Client: The target is a DUF2690 domain-containing protein from Microbacteriaceae: MRSAAVDAAVAAALADAEAAAAAPGPRIAVENGMDPGLTECVDDSRTSAADSRVDNTLIEIRWSDACQAGWGRITRYDGLAMGNTVTIAIYPETAPDGPDRQEATEHDVQSAYTTLVVRPSSDTLLCAVGSFTVDGTRIDLGEPICT

The starting minibinder is: QRRRNFNLELSARQAEAVAKRLAKELGVDEKVVRRFIAFIRAGFFFKEEEAEFAIELYERLEKIAEKNGGEVSIKEFLEALAEQLEKFKEAQAQ

Consultant: All structures and binding effects here are computed by a model rather than measured.

Client: Is the binder predicted to be worse than the starting design after R to K at position 21 and L to R at position 78?

Consultant: Yes, far worse, with no reliable placement on the target. Binder R21 lies along target A12 and A13 and forms a salt bridge with D16, while binder L78 rests against target A13 and L14. Lysine shortens the reach, and arginine brings charge to a nonpolar patch. Either could be responsible.

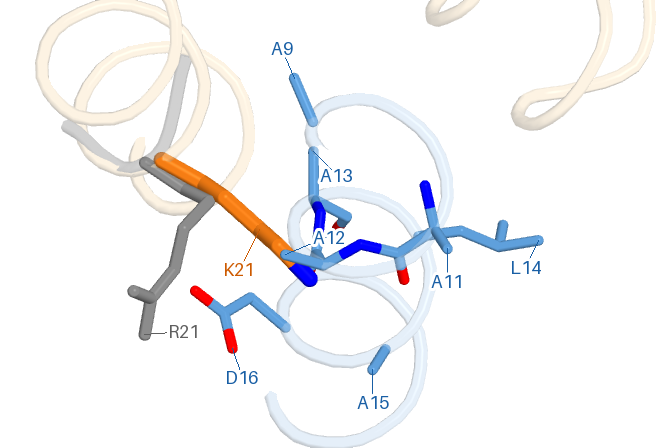
R to K at position 21, overlaid on the earlier pose near target A12, A13 and D16, with the old side chain gray, the new one orange and target residues blue. In every panel, a dashed line is a polar contact in that particular model; the text goes by what most predictions agree on, which may be fewer bonds.

Client: What verdict would you give R to A at position 21 with L to F at position 78?

Consultant: Unfavourable; predicted binding goes down, again without a dependable pose. Alanine cannot bridge to target D16, and phenylalanine may be too bulky against target A13 and L14. The starting design remains the incumbent.

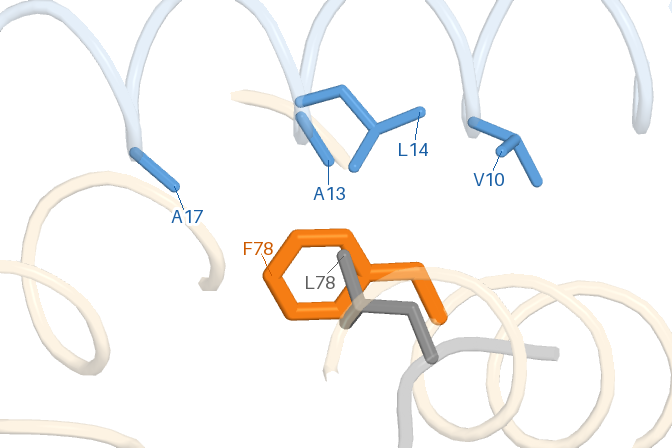
L to F at position 78, near target V10, A13 and L14.

Client: Would R to K at position 41 with E to L at position 79 bind better or worse than the incumbent?

Consultant: Worse, the model predicts. Binder R41 hydrogen-bonds to the backbone of target G37 and pairs with D43; lysine just leans on target V42. Binder L79 still meets target R2 and V10 but gives up the salt bridge to R2. The binder also shifts, so the cause is hard to assign.

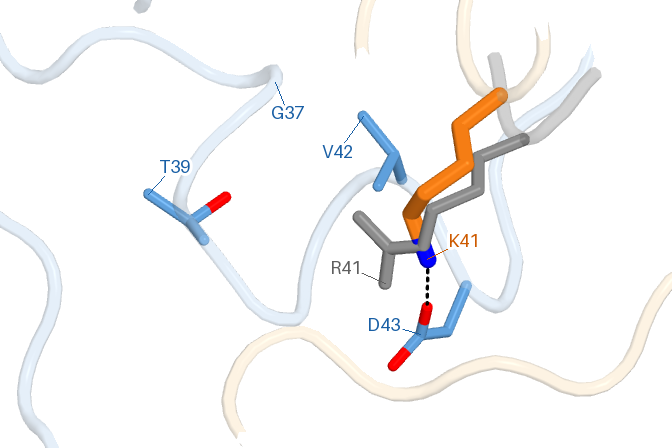
R to K at position 41, near target G37, V42 and D43.

Client: Is it worse after F to V at position 39 and K to A at position 47?

Consultant: No, it is predicted to bind better, and becomes the incumbent. Binder F39 has no lasting contact, and valine only grazes target Y113. Alanine loosens the hold of position 47 on target V109, while binder A38 gains contact with target L38. Trimming may let the binder settle closer, though neither swap can be credited alone.

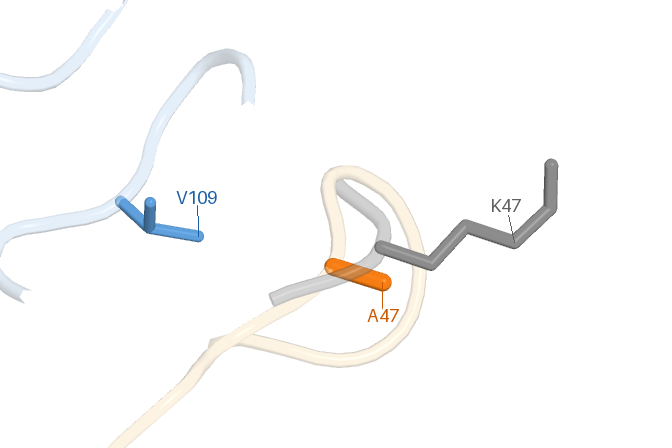
K to A at position 47, near target V109, with the old binder overlaid on the new pose.

Client: Your verdict on V to M at position 18 with A to H at position 38?

Consultant: Strongly unfavourable; predicted binding drops sharply. Methionine only skims target A13 and A17, where valine sits snugly. Histidine keeps target G37 but trades L38 for Y113, and binder A42 loses Y113. Larger side chains may be crowding close-fitting surfaces.

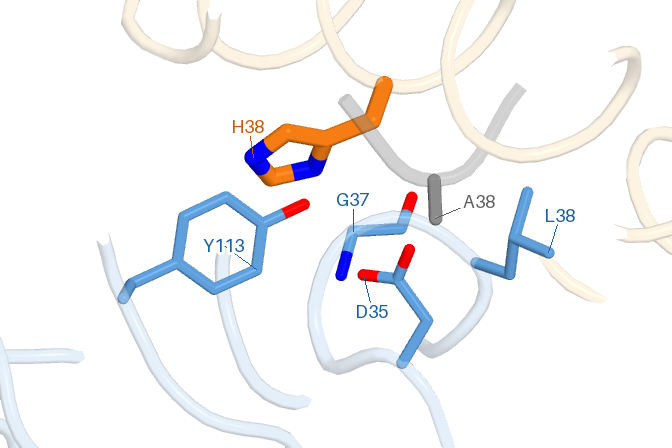
A to H at position 38, near target G37, L38 and Y113.

Client: Better or worse with E to Q at position 16 and A to V at position 17?

Consultant: Better in the prediction, so both carry forward. Binder E16 has no stable contact, whereas glutamine brushes target I28 and L38. Binder V17 touches target D16, as the alanine does. Shedding a negative charge near an acidic target could help, as could valine's extra surface.

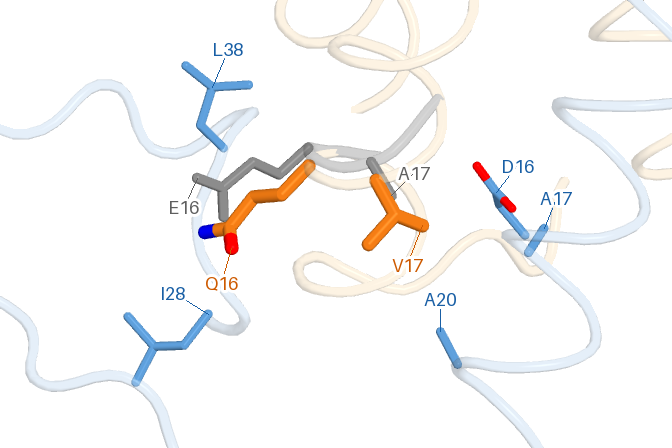
E to Q at position 16 and A to V at position 17, near target D16, I28 and L38.

Client: Does it get worse with A to I at position 42 and A to G at position 51?

Consultant: No, predicted binding improves, and this is the new incumbent. Isoleucine keeps target Y113 and extends to P36 and G37, plausibly filling nonpolar space. Glycine drops a faint contact with target V109, and binder Q16 gains a hydrogen bond to the backbone of target L38. The swaps share the credit.

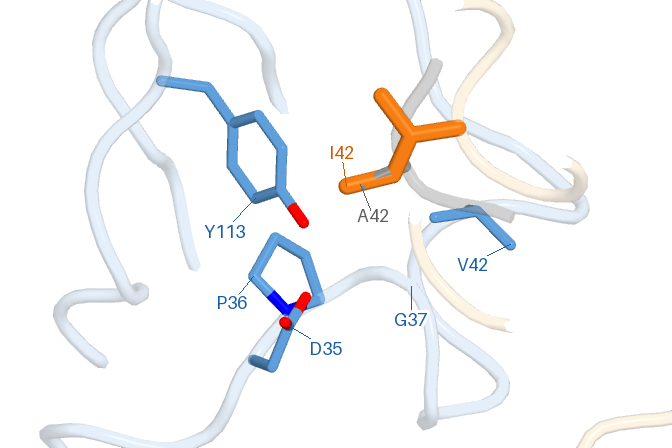
A to I at position 42, near target P36, G37 and Y113.

Client: How would you judge L to D at position 22 with E to S at position 48?

Consultant: Very unfavourable; predicted binding falls steeply and no credible pose emerges. Binder L22 covers target A9 and A13, whose methyl groups offer a charge no partner. Binder E48 only grazes target E106 and H107, so I suspect the aspartate.

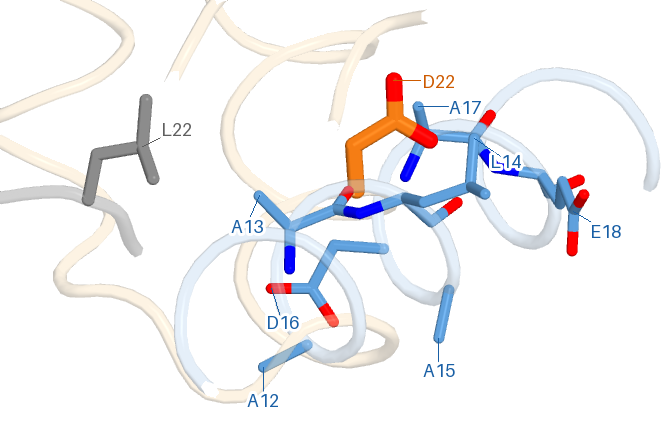
L to D at position 22, overlaid on the earlier pose near target A12, A13 and D16.

Client: Better or worse with E to R at position 25 and F to D at position 45?

Consultant: Neither; predicted binding is about the same, so the incumbent stays. Position 25 touches target A9 with either charge, and position 45 only skims target S111 before and after. Both seem peripheral.

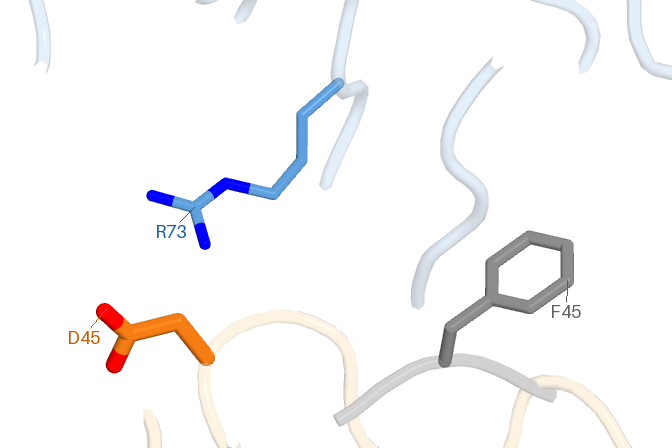
F to D at position 45, near target R73, with the old binder overlaid on the new pose.

Client: Is it worse after R to K at position 35 and K to L at position 75?

Consultant: No, it is predicted to bind about the same, and neither is kept. Lysine loses binder R35's salt bridges to target D35 and E106, and binder L75 touches target L14 more lightly than K75 does. Those bridges may be worth little because water competes for them.

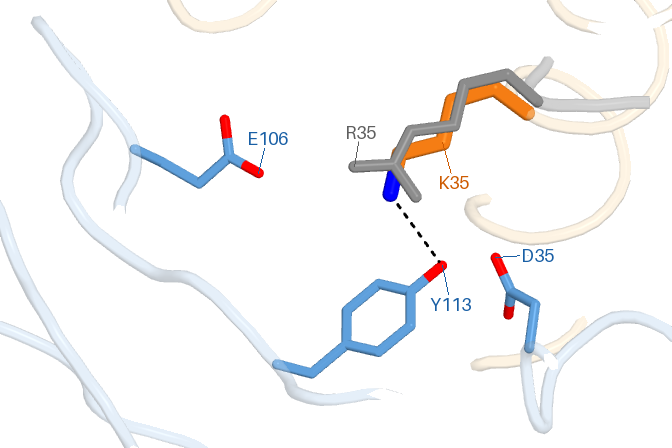
R to K at position 35, near target D35, E106 and Y113.

Client: What is the verdict on A to P at position 54?

Consultant: Favourable; predicted binding goes up, and the proline joins the incumbent. Neither residue holds a target contact, so contacts don't explain it. Proline restricts the backbone and may steady this binder loop.

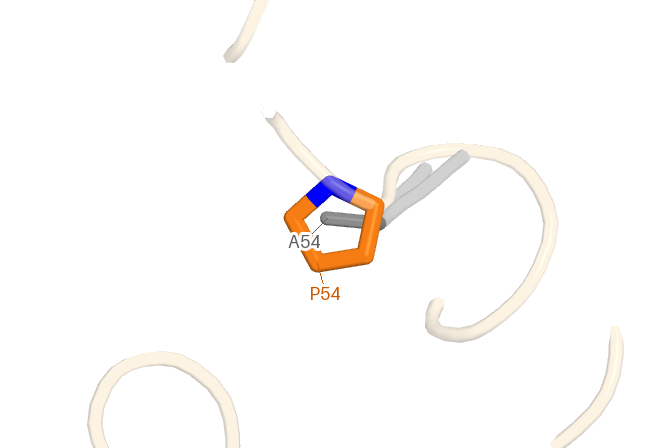
A to P at position 54, with no target residue close enough to draw.

Client: Would E to D at position 25 with E to M at position 48 do better or worse?

Consultant: Neither; the prediction is about level, so the incumbent stands. Aspartate still reaches target A9, and methionine gives up slight contacts with target M82 and D108. Neither glutamate looks essential.

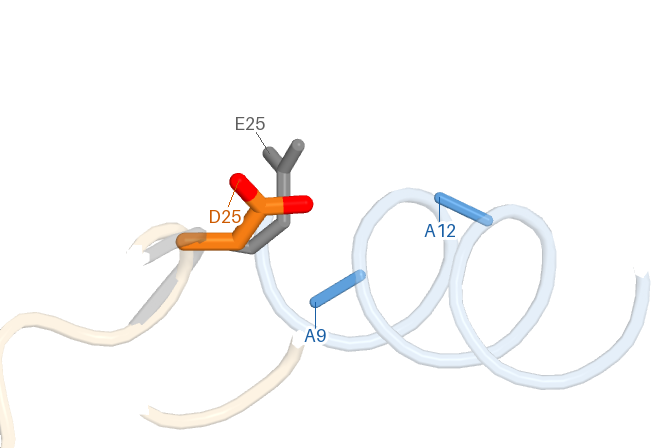
E to D at position 25, near target A9 and A12.

Client: Is it worse after K to A at position 20 and R to K at position 41?

Consultant: Yes, it is predicted to bind worse. Position 20 is away from the target either way. Binder R41 hydrogen-bonds to the backbones of target G37 and T39 and pairs with D43, while lysine merely rests against G37. Both rounds with this lysine lose ground, suggesting that arginine's branched tip supplies bonds a single amine cannot.

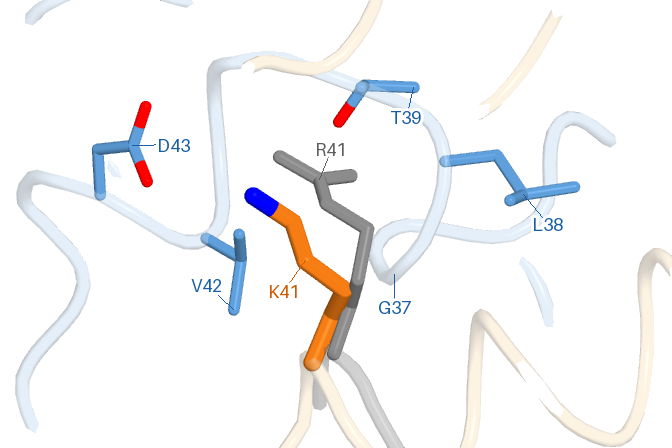
R to K at position 41, near target G37, T39 and D43.

Client: And the verdict on A to E at position 12?

Consultant: Strongly unfavourable; predicted binding goes far down. Binder A12 nestles against target T39 and E40. With glutamate the binder moves, its backbone bonds to target D43, and binder Q16 and R34 both lose target L38. A larger, acidic side chain probably fits badly beside target E40.

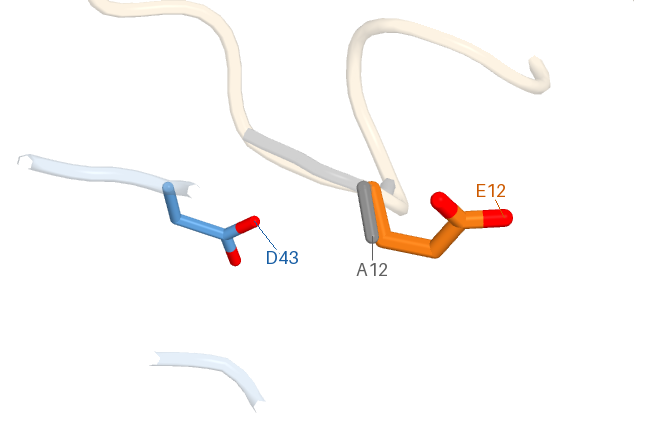
A to E at position 12, near target D43, with the old binder overlaid on the new pose.

Client: Better or worse with R to L at position 21 and A to N at position 38?

Consultant: Far worse, by prediction, with no trustworthy pose. Leucine cannot pair with target D16, and asparagine adds polar bulk against target G37 and L38. Every replacement of binder R21 so far unsettles the pose, though always alongside another swap.

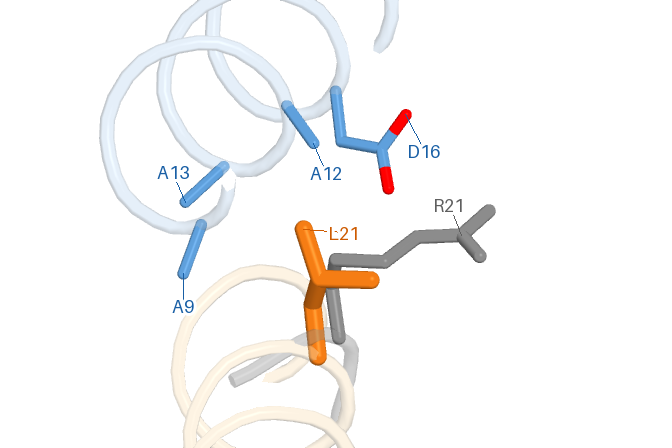
R to L at position 21, near target A12, A13 and D16.

Client: Is it worse after A to Y at position 38 alone?

Consultant: Yes, predicted binding is far worse. Tyrosine reaches target P36, G37, V42 and Y113 and hydrogen-bonds to W71. But it leaves target L38, binder I42 loses target Y113, and binder I74 loses target L14. New contacts apparently come at the cost of the overall fit. Together with histidine and asparagine, this suggests the position needs to stay small.

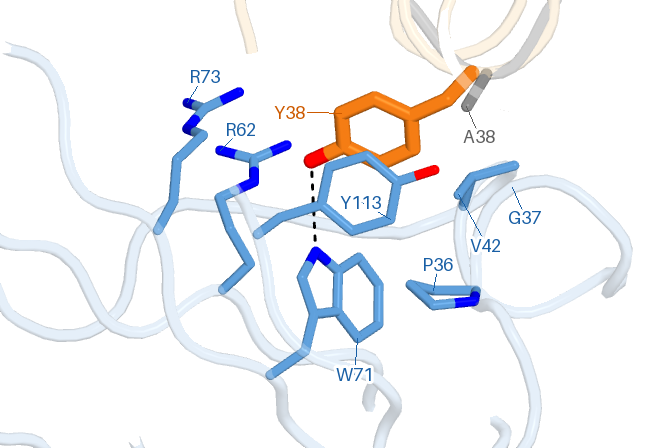
A to Y at position 38, near target G37, W71 and Y113, with the old binder overlaid on the new pose.

Client: What verdict for E to N at position 25 with A to K at position 82?

Consultant: Neutral; predicted binding is flat, and neither carries forward. Asparagine keeps target A9. Lysine lies against target V10, which alanine only grazes, but binder L26 loses target A9, perhaps cancelling any gain.

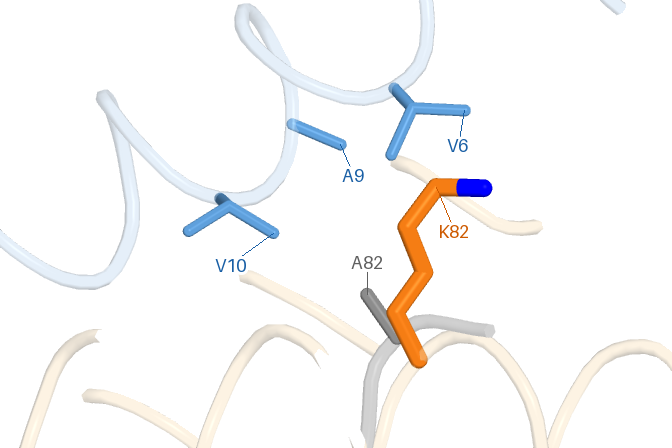
A to K at position 82, near target V6, A9 and V10.

Client: Better or worse with V to A at position 18 and E to H at position 48?

Consultant: Neither; about the same in the prediction, so the incumbent holds. Alanine loses target A17 and just brushes A13, while histidine settles against target M82. The effects may offset each other, or both be small.

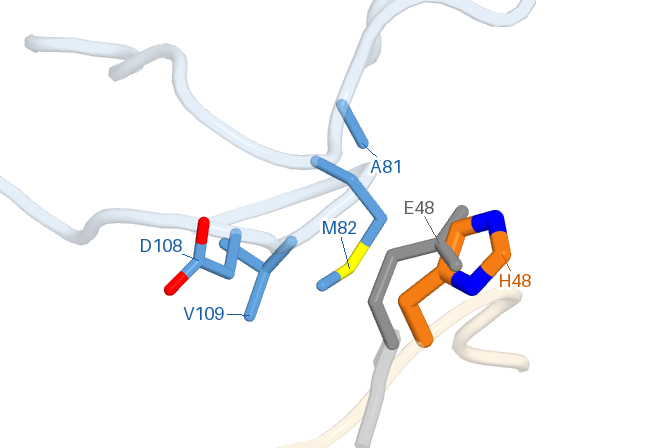
E to H at position 48, near target M82 and D108.

Client: Which design is best overall?

Consultant: The incumbent from round 11, predicted to bind far better than the start, with a confidently modelled interface. It carries Q16, V17, V39, I42, A47, G51 and P54: QRRRNFNLELSARQAQVVAKRLAKELGVDEKVVRRFIAVIRIGFFFAEEEGEFPIELYERLEKIAEKNGGEVSIKEFLEALAEQLEKFKEAQAQ

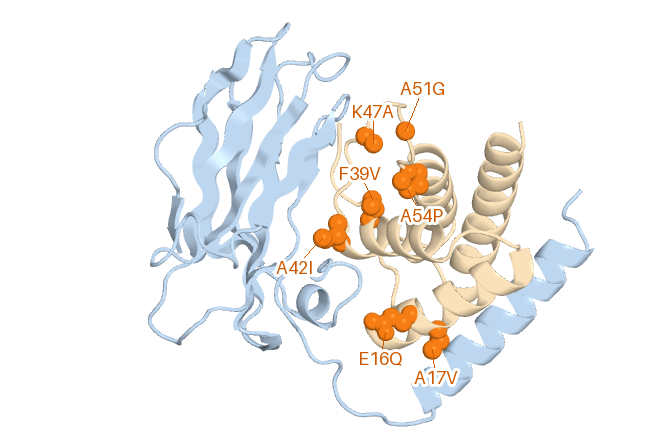
The final complex, with the target pale blue, the binder pale orange and side chains that differ from the start as orange spheres.

Client: What does this target want from a binder?

Consultant: The predictions favour nonpolar cover for the target helix bearing A9, A13 and L14, supplied by binder L22 and L78, with binder R21 reaching target D16. Along the target stretch from P36 to D43, they favour small residues at binder positions 12 and 38, arginine at 41 for backbone bonds and a salt bridge, and probably isoleucine at 42, against target W71 and Y113. Proline at binder position 54 helps without touching the target, and neutral Q16 is favoured in combination with V17. Binder position 25 tolerates varied polar residues, and 45 and 48 also appear flexible in what they accept.

They argue against bulk at position 38 and glutamate at 12, each shown by a lone swap. From paired swaps, and so less certainly, they also argue against charge at 22 or 78 and against replacing the arginines at 21 and 41, even with lysine.